# A nanobody interface on an actinomycete cold-shock domain

The surface this nanobody covers spans a short helix, the neighbouring β-strands and several loops of a CSD domain-containing protein from Actinomycetes. It offers aromatic rings, charged side chains and exposed backbone groups that can form hydrogen bonds. All structures and binding effects described here are predicted by computation, and none has been measured in a laboratory.

Target sequence: MVTATVREWNDEEGWGVLDSPETPGGCFGHYSDIQAPGFRTLSPGQQVDLKWEAPGFKQDGYDYRAVSIAPRRA

Starting nanobody: EVQLVESGGGLVQPGGSLTLSCAASGFTGILEQGAWYRQAPGKKRELVAGIDEDGPATYMDSVKGRFTISRDNAKNSVYLQMNSLRAEDTAVYYCATQVRLLGSRDRYGHVLWGQGTLVTVSS

Predicted structure:
Amino acid sequence: MVTATVREWNDEEGWGVLDSPETPGGCFGHYSDIQAPGFRTLSPGQQVDLKWEAPGFKQDGYDYRAVSIAPRRA
Amino acid sequence: EVQLVESGGGLVQPGGSLTLSCAASGFTGILEQGAWYRQAPGKKRELVAGIDEDGPATYMDSVKGRFTISRDNAKNSVYLQMNSLRAEDTAVYYCATQVRLLGSRDRYGHVLWGQGTLVTVSS
């Protein structure tokens, strides 16, 4: 688990890209991976606790994808 | 085809109340989370309130104590009760839901959006 920063987030489709030192090139994230109450969304620049995996194929163009995204306090 | 139908918008005086409704039609699945967004002219769209399947509701600070989001799972509906309305609440309000289709094995769910309903608080 690492601290990641949200690079971009598409509210309309519910996905985005997370940046961390352990996921070079970026990590695909989806609202389904967010561990938070309420409507699950993120904002560019937001810091999160990220559990990631390398699935062995490109997930929407990325070598890494989120397993769990835990937003830090607002 | 799934559609979200919003209703309840209109013209109201400051201090008044409105109830917004959002119902999913053609939906065969689970409404996991619901939300209301709003967009005032010349401003960015902002999240007003969210509610998950079984957890607490969340609200933006400026509406806490005045607005209440709720849901009725039997009707696949999400509601926003707006009390003590102010001129700054004037906006187009959009319903959004995070859903999973019945029987789907997809890793990811989907986001559905309504077309918006206008709320005008007169002054």

Residues are numbered sequentially along each chain, without an antibody numbering scheme. Each mutant is made from and compared with the template, meaning the best design so far, initially the starting nanobody.

## CDR1 and CDR3 around the target's helix

The first mutant changes glutamine 33 to leucine in the binder's CDR1, and computed binding goes down sharply. Gln33 lies against the target's Gly38 and Phe39 and hydrogen-bonds to its Arg40. With leucine, the nanobody cannot be placed reliably on the target. Leucine is similar in size but has no polar group, which suggests that this site prefers a polar side chain.

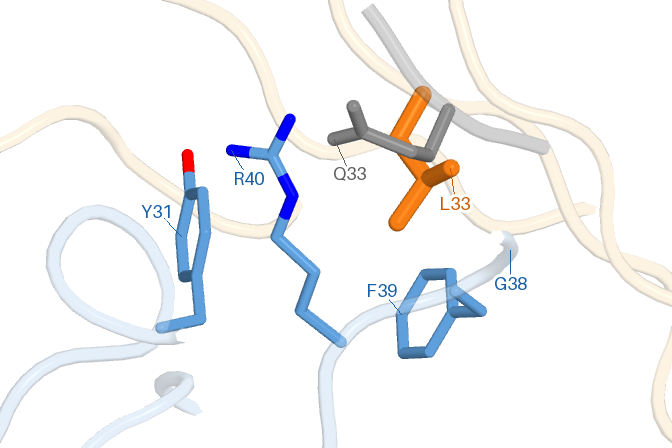
Binder glutamine 33 to leucine, with the old side chain gray, the new one orange, and target Tyr31, Gly38, Phe39 and Arg40 blue. Throughout, dashed lines are the polar contacts of just the one model drawn; the text goes by what most predictions agree on, which may be fewer bonds.

Mutating valine 99 to tyrosine in CDR3 leaves predicted binding essentially unchanged, and the template stays. Both residues hydrogen-bond to the target's Tyr31 through their backbone, which probably explains why the side chain matters so little.

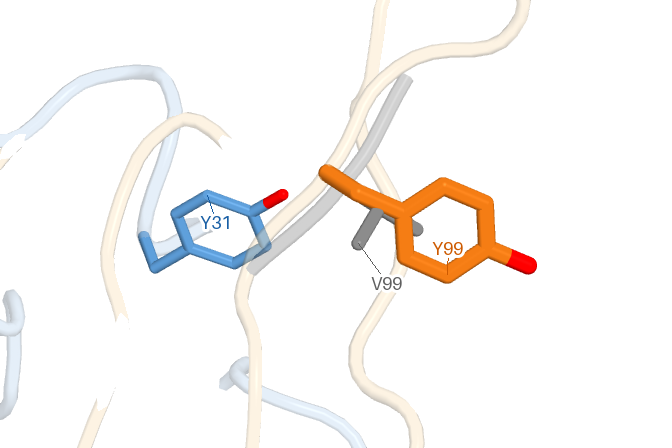
Binder valine 99 to tyrosine, beside target Tyr31.

Further along CDR3, tyrosine 108 to arginine reduces predicted binding. Tyr108 rests against the target's Phe28, His30 and Gln59, whereas arginine keeps only His30. Next door, the binder's Arg107 loses its salt bridge to target Glu53 and its contact with target Arg65. A flexible, charged chain seems a poor substitute for a flat ring on this partly aromatic patch.

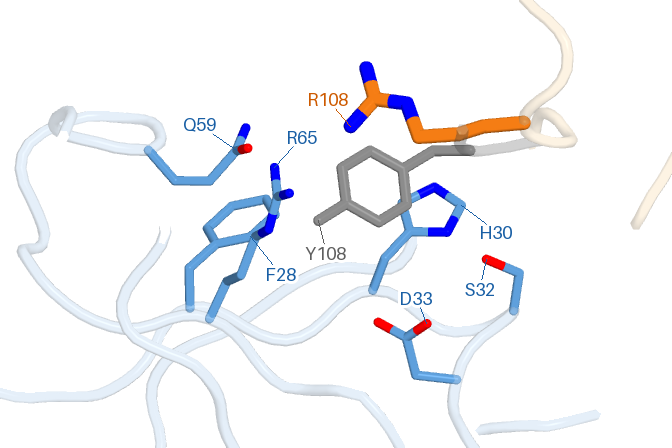
Binder tyrosine 108 to arginine, with target Phe28, His30, Gln59 and Arg65.

When glutamine 33 to asparagine is combined with valine 99 to tyrosine, computed binding goes up, and both mutations enter the template. The binder's Asn33 still lies against target Gly38 and Phe39, but its shorter side chain hydrogen-bonds to the Gly38 backbone instead of Arg40. Binder Tyr37 gains a hydrogen bond to target Asp11, while binder Glu32 and Val111 lose their contacts with target Arg40 and Glu13, respectively. Since Tyr99 alone makes little difference, Asn33 is the likelier cause, though it is not tested separately.

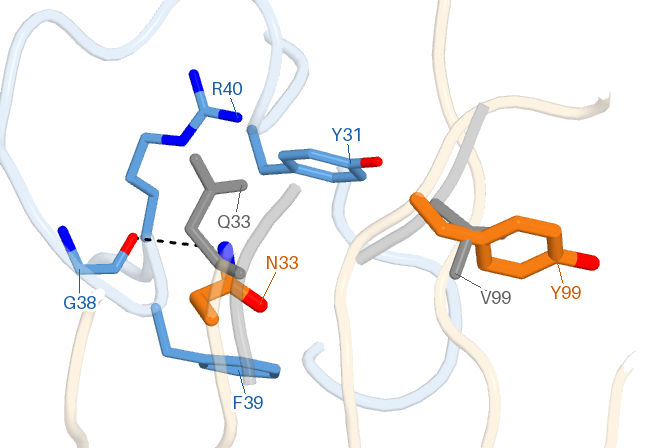
Binder glutamine 33 to asparagine and valine 99 to tyrosine, with target Tyr31, Gly38, Phe39 and Arg40.

Changing glycine 109 to glutamate in CDR3 greatly reduces predicted binding. The backbone of Gly109 hydrogen-bonds to the target's His30 and Ser32, and the mutant has no dependable bound arrangement. Glycine can approach a surface closely and adopt backbone angles that other residues resist, and either property could matter here.

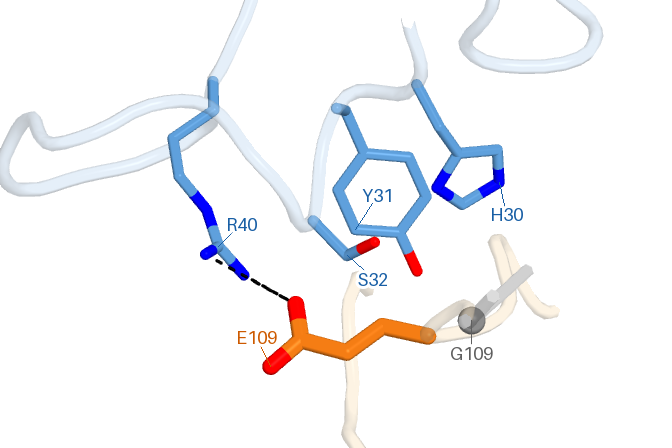
Binder glycine 109 to glutamate, near target His30, Tyr31, Ser32 and Arg40.

With isoleucine 51 to asparagine in CDR2 and glycine 109 to lysine in CDR3, computed binding again falls steeply. Ile51 has no consistent target contact, and the mutant's placement is too uncertain to show what becomes of the Gly109 hydrogen bonds. Poor results with either charge at 109 would fit a lack of room, but Asn51 may also contribute.

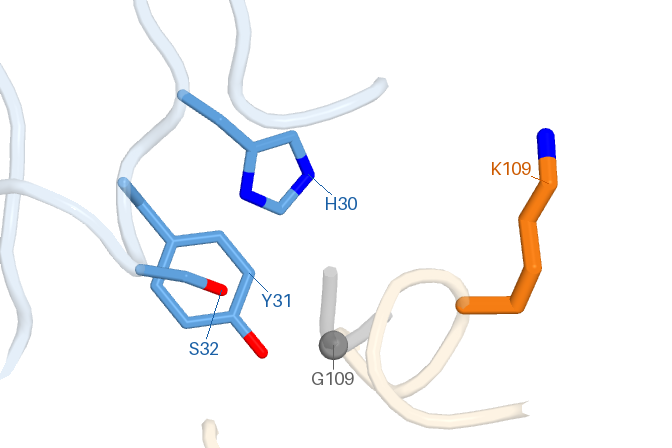
Binder glycine 109 to lysine, overlaid on the template's pose, with target His30, Tyr31 and Ser32.

In CDR1, leucine 31 to isoleucine improves predicted binding and is carried forward. Neither side chain makes lasting contact with the target, but other contacts shift. Binder Glu32 gains a hydrogen bond to target Tyr31, binder Trp113 gains one to the backbone of target Asp11, and binder Val111 returns to target Glu13. Meanwhile, the binder's Asn33 and Tyr37 give up their hydrogen bonds to target Gly38 and Asp11. Isoleucine branches closer to the backbone than leucine, so it may act indirectly by adjusting how the loop sits.

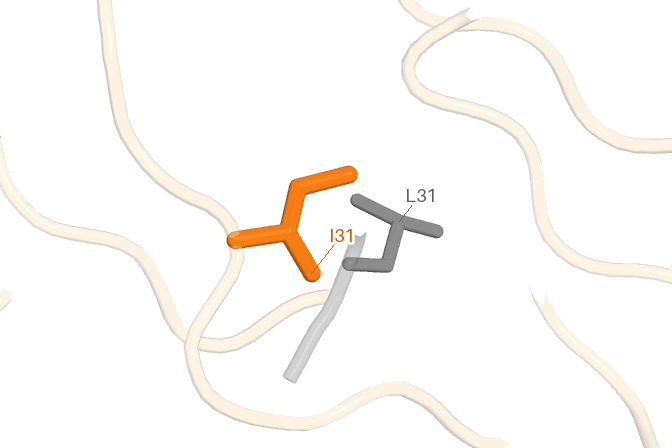
Binder leucine 31 to isoleucine, with no target residue near enough to draw.

## The target's Phe28–His30 patch and Phe39 loop

Mutating the binder's tyrosine 108 to asparagine sends computed binding far down. Asn108 reaches target His30 but loses Phe28 and Gln59. The other contacts hold, so the loss plausibly reflects the surface that a small amide leaves uncovered.

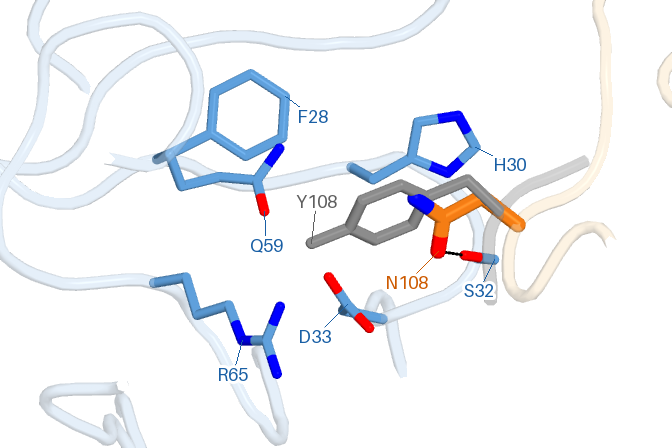
Binder tyrosine 108 to asparagine, with target Phe28, His30, Gln59 and Arg65.

The next mutant pairs glycine 50 to proline with tyrosine 108 to glycine, and predicted binding is much reduced. Binder Gly50 only grazes target Gly38 and Phe39, while Pro50 sits against Gly38. Binder Gly108 merely brushes target His30 and Ser32, and its neighbours Arg107 and Gly109 lose hydrogen bonds to target Ala66 and Ser32. Removing the ring may loosen this stretch of CDR3, although the proline's effect cannot be separated.

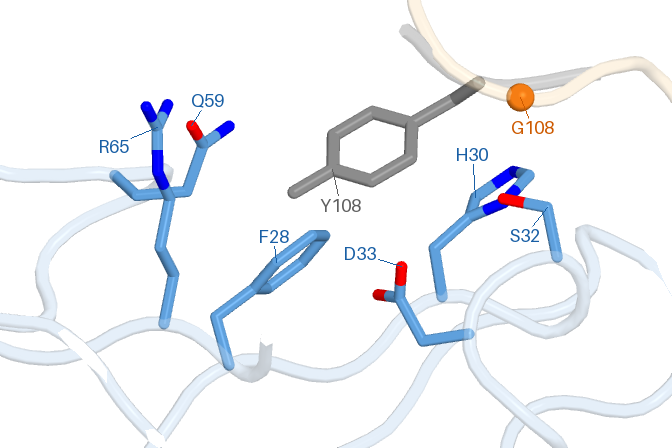
Binder tyrosine 108 to glycine, with target Phe28, His30, Ser32 and Gln59.

Alanine 35 to histidine, in CDR1, causes a large drop in computed binding. Both residues contact the target's Phe39, and binder Glu32 even regains its salt bridge to target Arg40, so the contacts do not explain the result. One possibility is that a polar ring fits badly in a space suited to a methyl group.

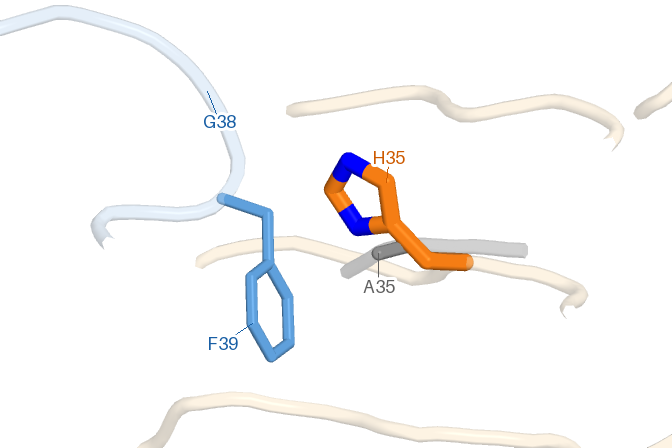
Binder alanine 35 to histidine, beside target Gly38 and Phe39.

Together, tyrosine 108 to arginine and histidine 110 to asparagine in CDR3 strongly reduce predicted binding. Arg108 touches target Phe28 and His30 but misses Gln59, while Asn110 preserves the backbone hydrogen bond to target Tyr31. Binder Tyr37 regains its bond to target Asp11, but binder Glu32 loses its bond to target Tyr31, and binder Arg107 its salt bridge to target Glu53. Arg108 is unfavourable alone in an earlier template, and Asn110's share is unknown.

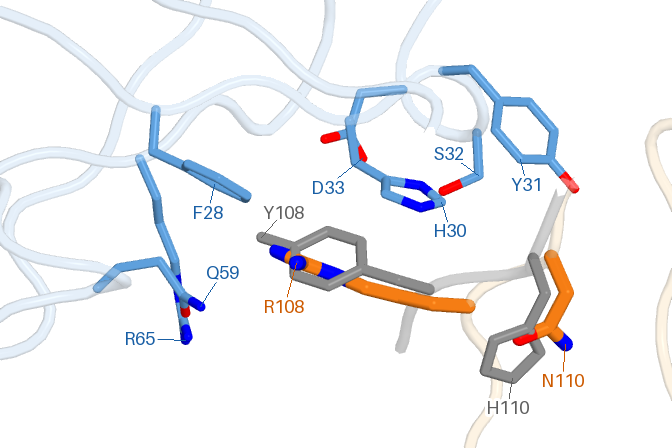
Binder tyrosine 108 to arginine and histidine 110 to asparagine, with target Phe28, His30, Tyr31 and Gln59.

With the binder's tyrosine 108 changed to glutamine, computed binding goes down heavily. Although longer than asparagine, glutamine likewise retains only target His30. Binder Arg107 loses its salt bridge to target Glu53 and its packing against Arg65, and binder Gly109 loses its bond to target Ser32. The tyrosine ring thus appears to help position its neighbours as well as cover the target.

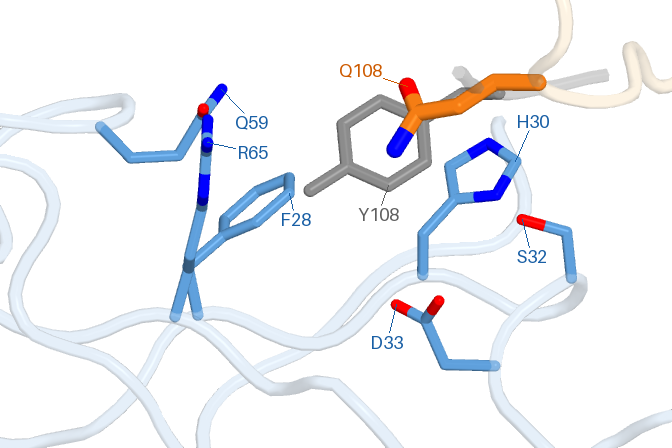
Binder tyrosine 108 to glutamine, with target Phe28, His30, Ser32, Gln59 and Arg65.

## The CDR2 rim and the CDR3 backbone

Threonine 58 to leucine in CDR2 leaves computed binding about level and is not adopted. Thr58 skims the target's Gly38, whereas Leu58 settles against its Pro37. An added nonpolar contact at this edge apparently brings little net benefit.

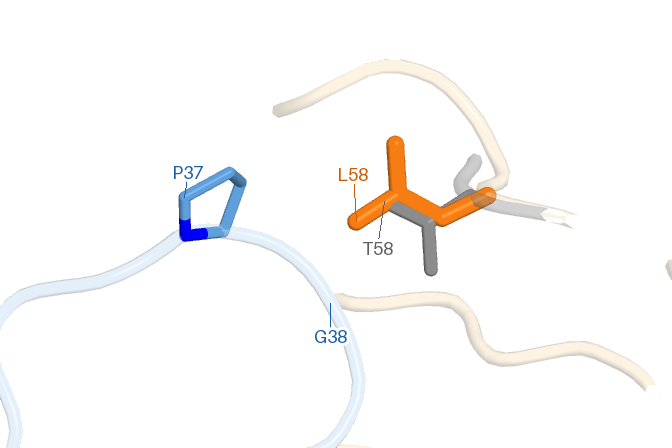
Binder threonine 58 to leucine, near target Pro37 and Gly38.

After histidine 110 to glycine in CDR3, predicted binding is greatly reduced. The backbone hydrogen bond to target Tyr31 survives, but adjacent binder Gly109 loses its bond to target Ser32. Consecutive glycines may make the loop too flexible. A residue that meets the target through its backbone can still need a side chain to hold that backbone in shape.

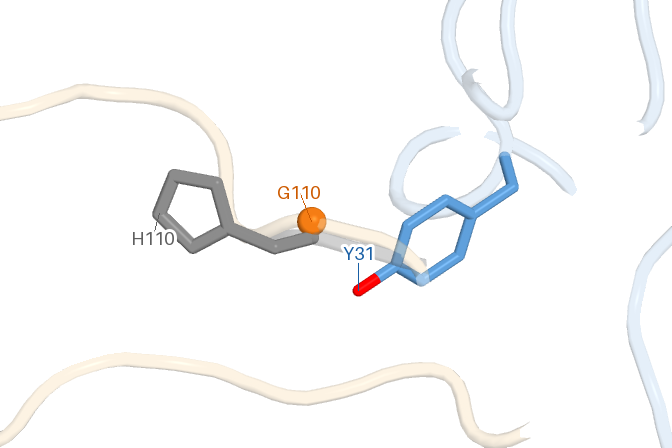
Binder histidine 110 to glycine, beside target Tyr31.

Combining glycine 34 to glutamate in CDR1 with tyrosine 108 to asparagine in CDR3 lowers computed binding sharply. Position 34 stays in marginal contact with target Phe39, Asn108 again keeps only target His30, and binder Glu32 loses its bond to target Tyr31. Asn108 alone already produces a large loss, so this mutant says little about Glu34.

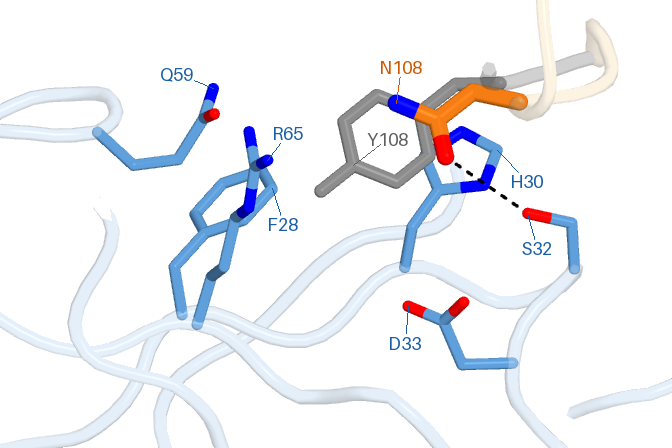
Binder tyrosine 108 to asparagine in the double mutant, with target Phe28, His30 and Gln59.

Proline 56 to serine in CDR2 raises computed binding, and this mutant becomes the template. Pro56 has no persistent target contact, and Ser56 only brushes the target's Pro37 and Gly38. Such light contact hardly explains the gain. Releasing proline's constraint on the backbone may let the loop settle more comfortably.

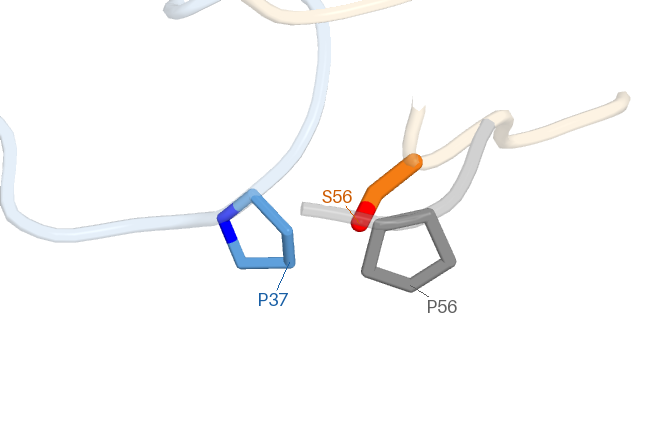
Binder proline 56 to serine, near target Pro37.

## Around the target's Tyr31

Changing the binder's glycine 109 to isoleucine reduces predicted binding severely. Where glycine bonds through its backbone to target His30 and Ser32, the mutant yields no trustworthy complex. Acidic and nonpolar replacements each fare badly alone, as does a basic one in a double mutant, which points to side-chain bulk or backbone geometry more than charge.

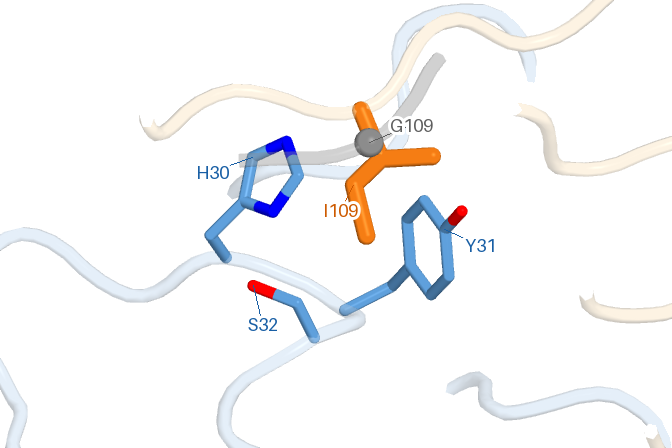
Binder glycine 109 to isoleucine, with target His30, Tyr31 and Ser32.

With valine 111 to histidine in CDR3, computed binding goes down. Val111 fits against the target's Glu13 and Tyr31. Histidine keeps these, extends to target Glu12, Gly14 and Phe39, and hydrogen-bonds to the backbone of target Asp11 and Glu12. However, binder Trp113 loses its hold on Asp11. That loss, or the cost of burying a polar ring, may outweigh the added contacts.

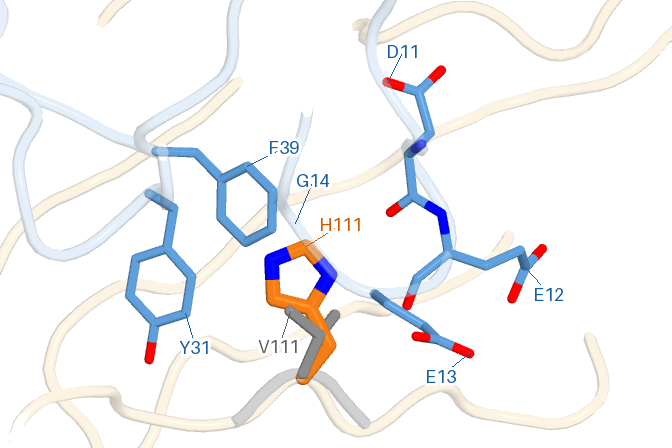
Binder valine 111 to histidine, with target Asp11, Glu12, Glu13, Gly14, Tyr31 and Phe39.

Aspartate 52 to histidine in CDR2, paired with glutamine 98 to phenylalanine in CDR3, cuts predicted binding drastically. Asp52 hydrogen-bonds to the backbone of target Gly38. Gln98 bonds to the backbone of target Arg40 while nestling against that residue, Tyr31 and Phe39. The mutant has no well-defined position on the target. Both mutations put rings in place of backbone-binding side chains, and either could be responsible.

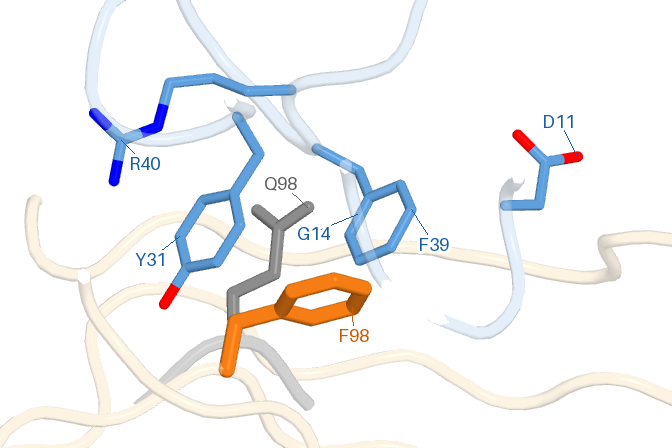
Binder glutamine 98 to phenylalanine, with target Tyr31, Phe39 and Arg40.

## The interface as a whole

The best design carries leucine 31 to isoleucine, glutamine 33 to asparagine, proline 56 to serine and valine 99 to tyrosine. Its predicted binding is much improved over the start, and its interface is modelled with confidence.

Final nanobody: EVQLVESGGGLVQPGGSLTLSCAASGFTGIIENGAWYRQAPGKKRELVAGIDEDGSATYMDSVKGRFTISRDNAKNSVYLQMNSLRAEDTAVYYCATQYRLLGSRDRYGHVLWGQGTLVTVSS

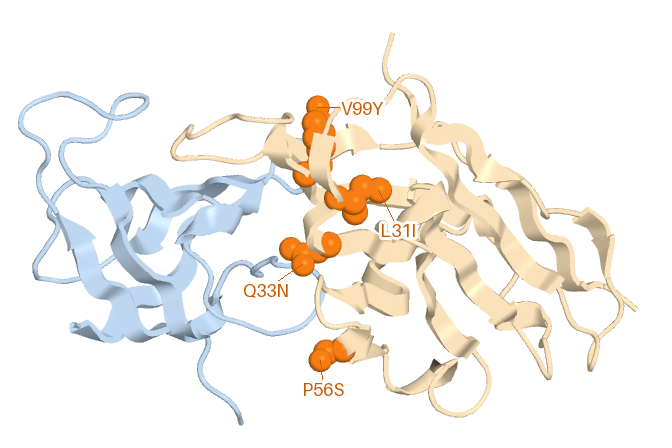
The final complex, with the target pale blue, the binder pale orange and the side chains that differ from the start as orange spheres.

The predictions favour a CDR3 that lays Tyr108 across the target's Phe28, His30 and Gln59, with Arg107 alongside reaching target Glu53. Binder position 109 is best left as glycine, bonding to target His30 and Ser32, followed by histidine rather than glycine at 110 and a compact valine at 111. Position 99 accepts valine or tyrosine.

Around the target's Phe39, the favoured binder places small Ala35 and Ala96 and aromatic Tyr37, with a short amide at 33 and with Asp52 and Gln98 hydrogen-bonding to the target backbone. Framework Arg45 and Trp113 engage the target's acidic loop at Glu12. Outside the main contacts, the predictions prefer isoleucine at binder position 31 and serine at 56. They argue against replacing the binder's Tyr108 or Gly109, putting leucine at 33, introducing histidine at 35 or 111, or placing rings at 52 and 98 together.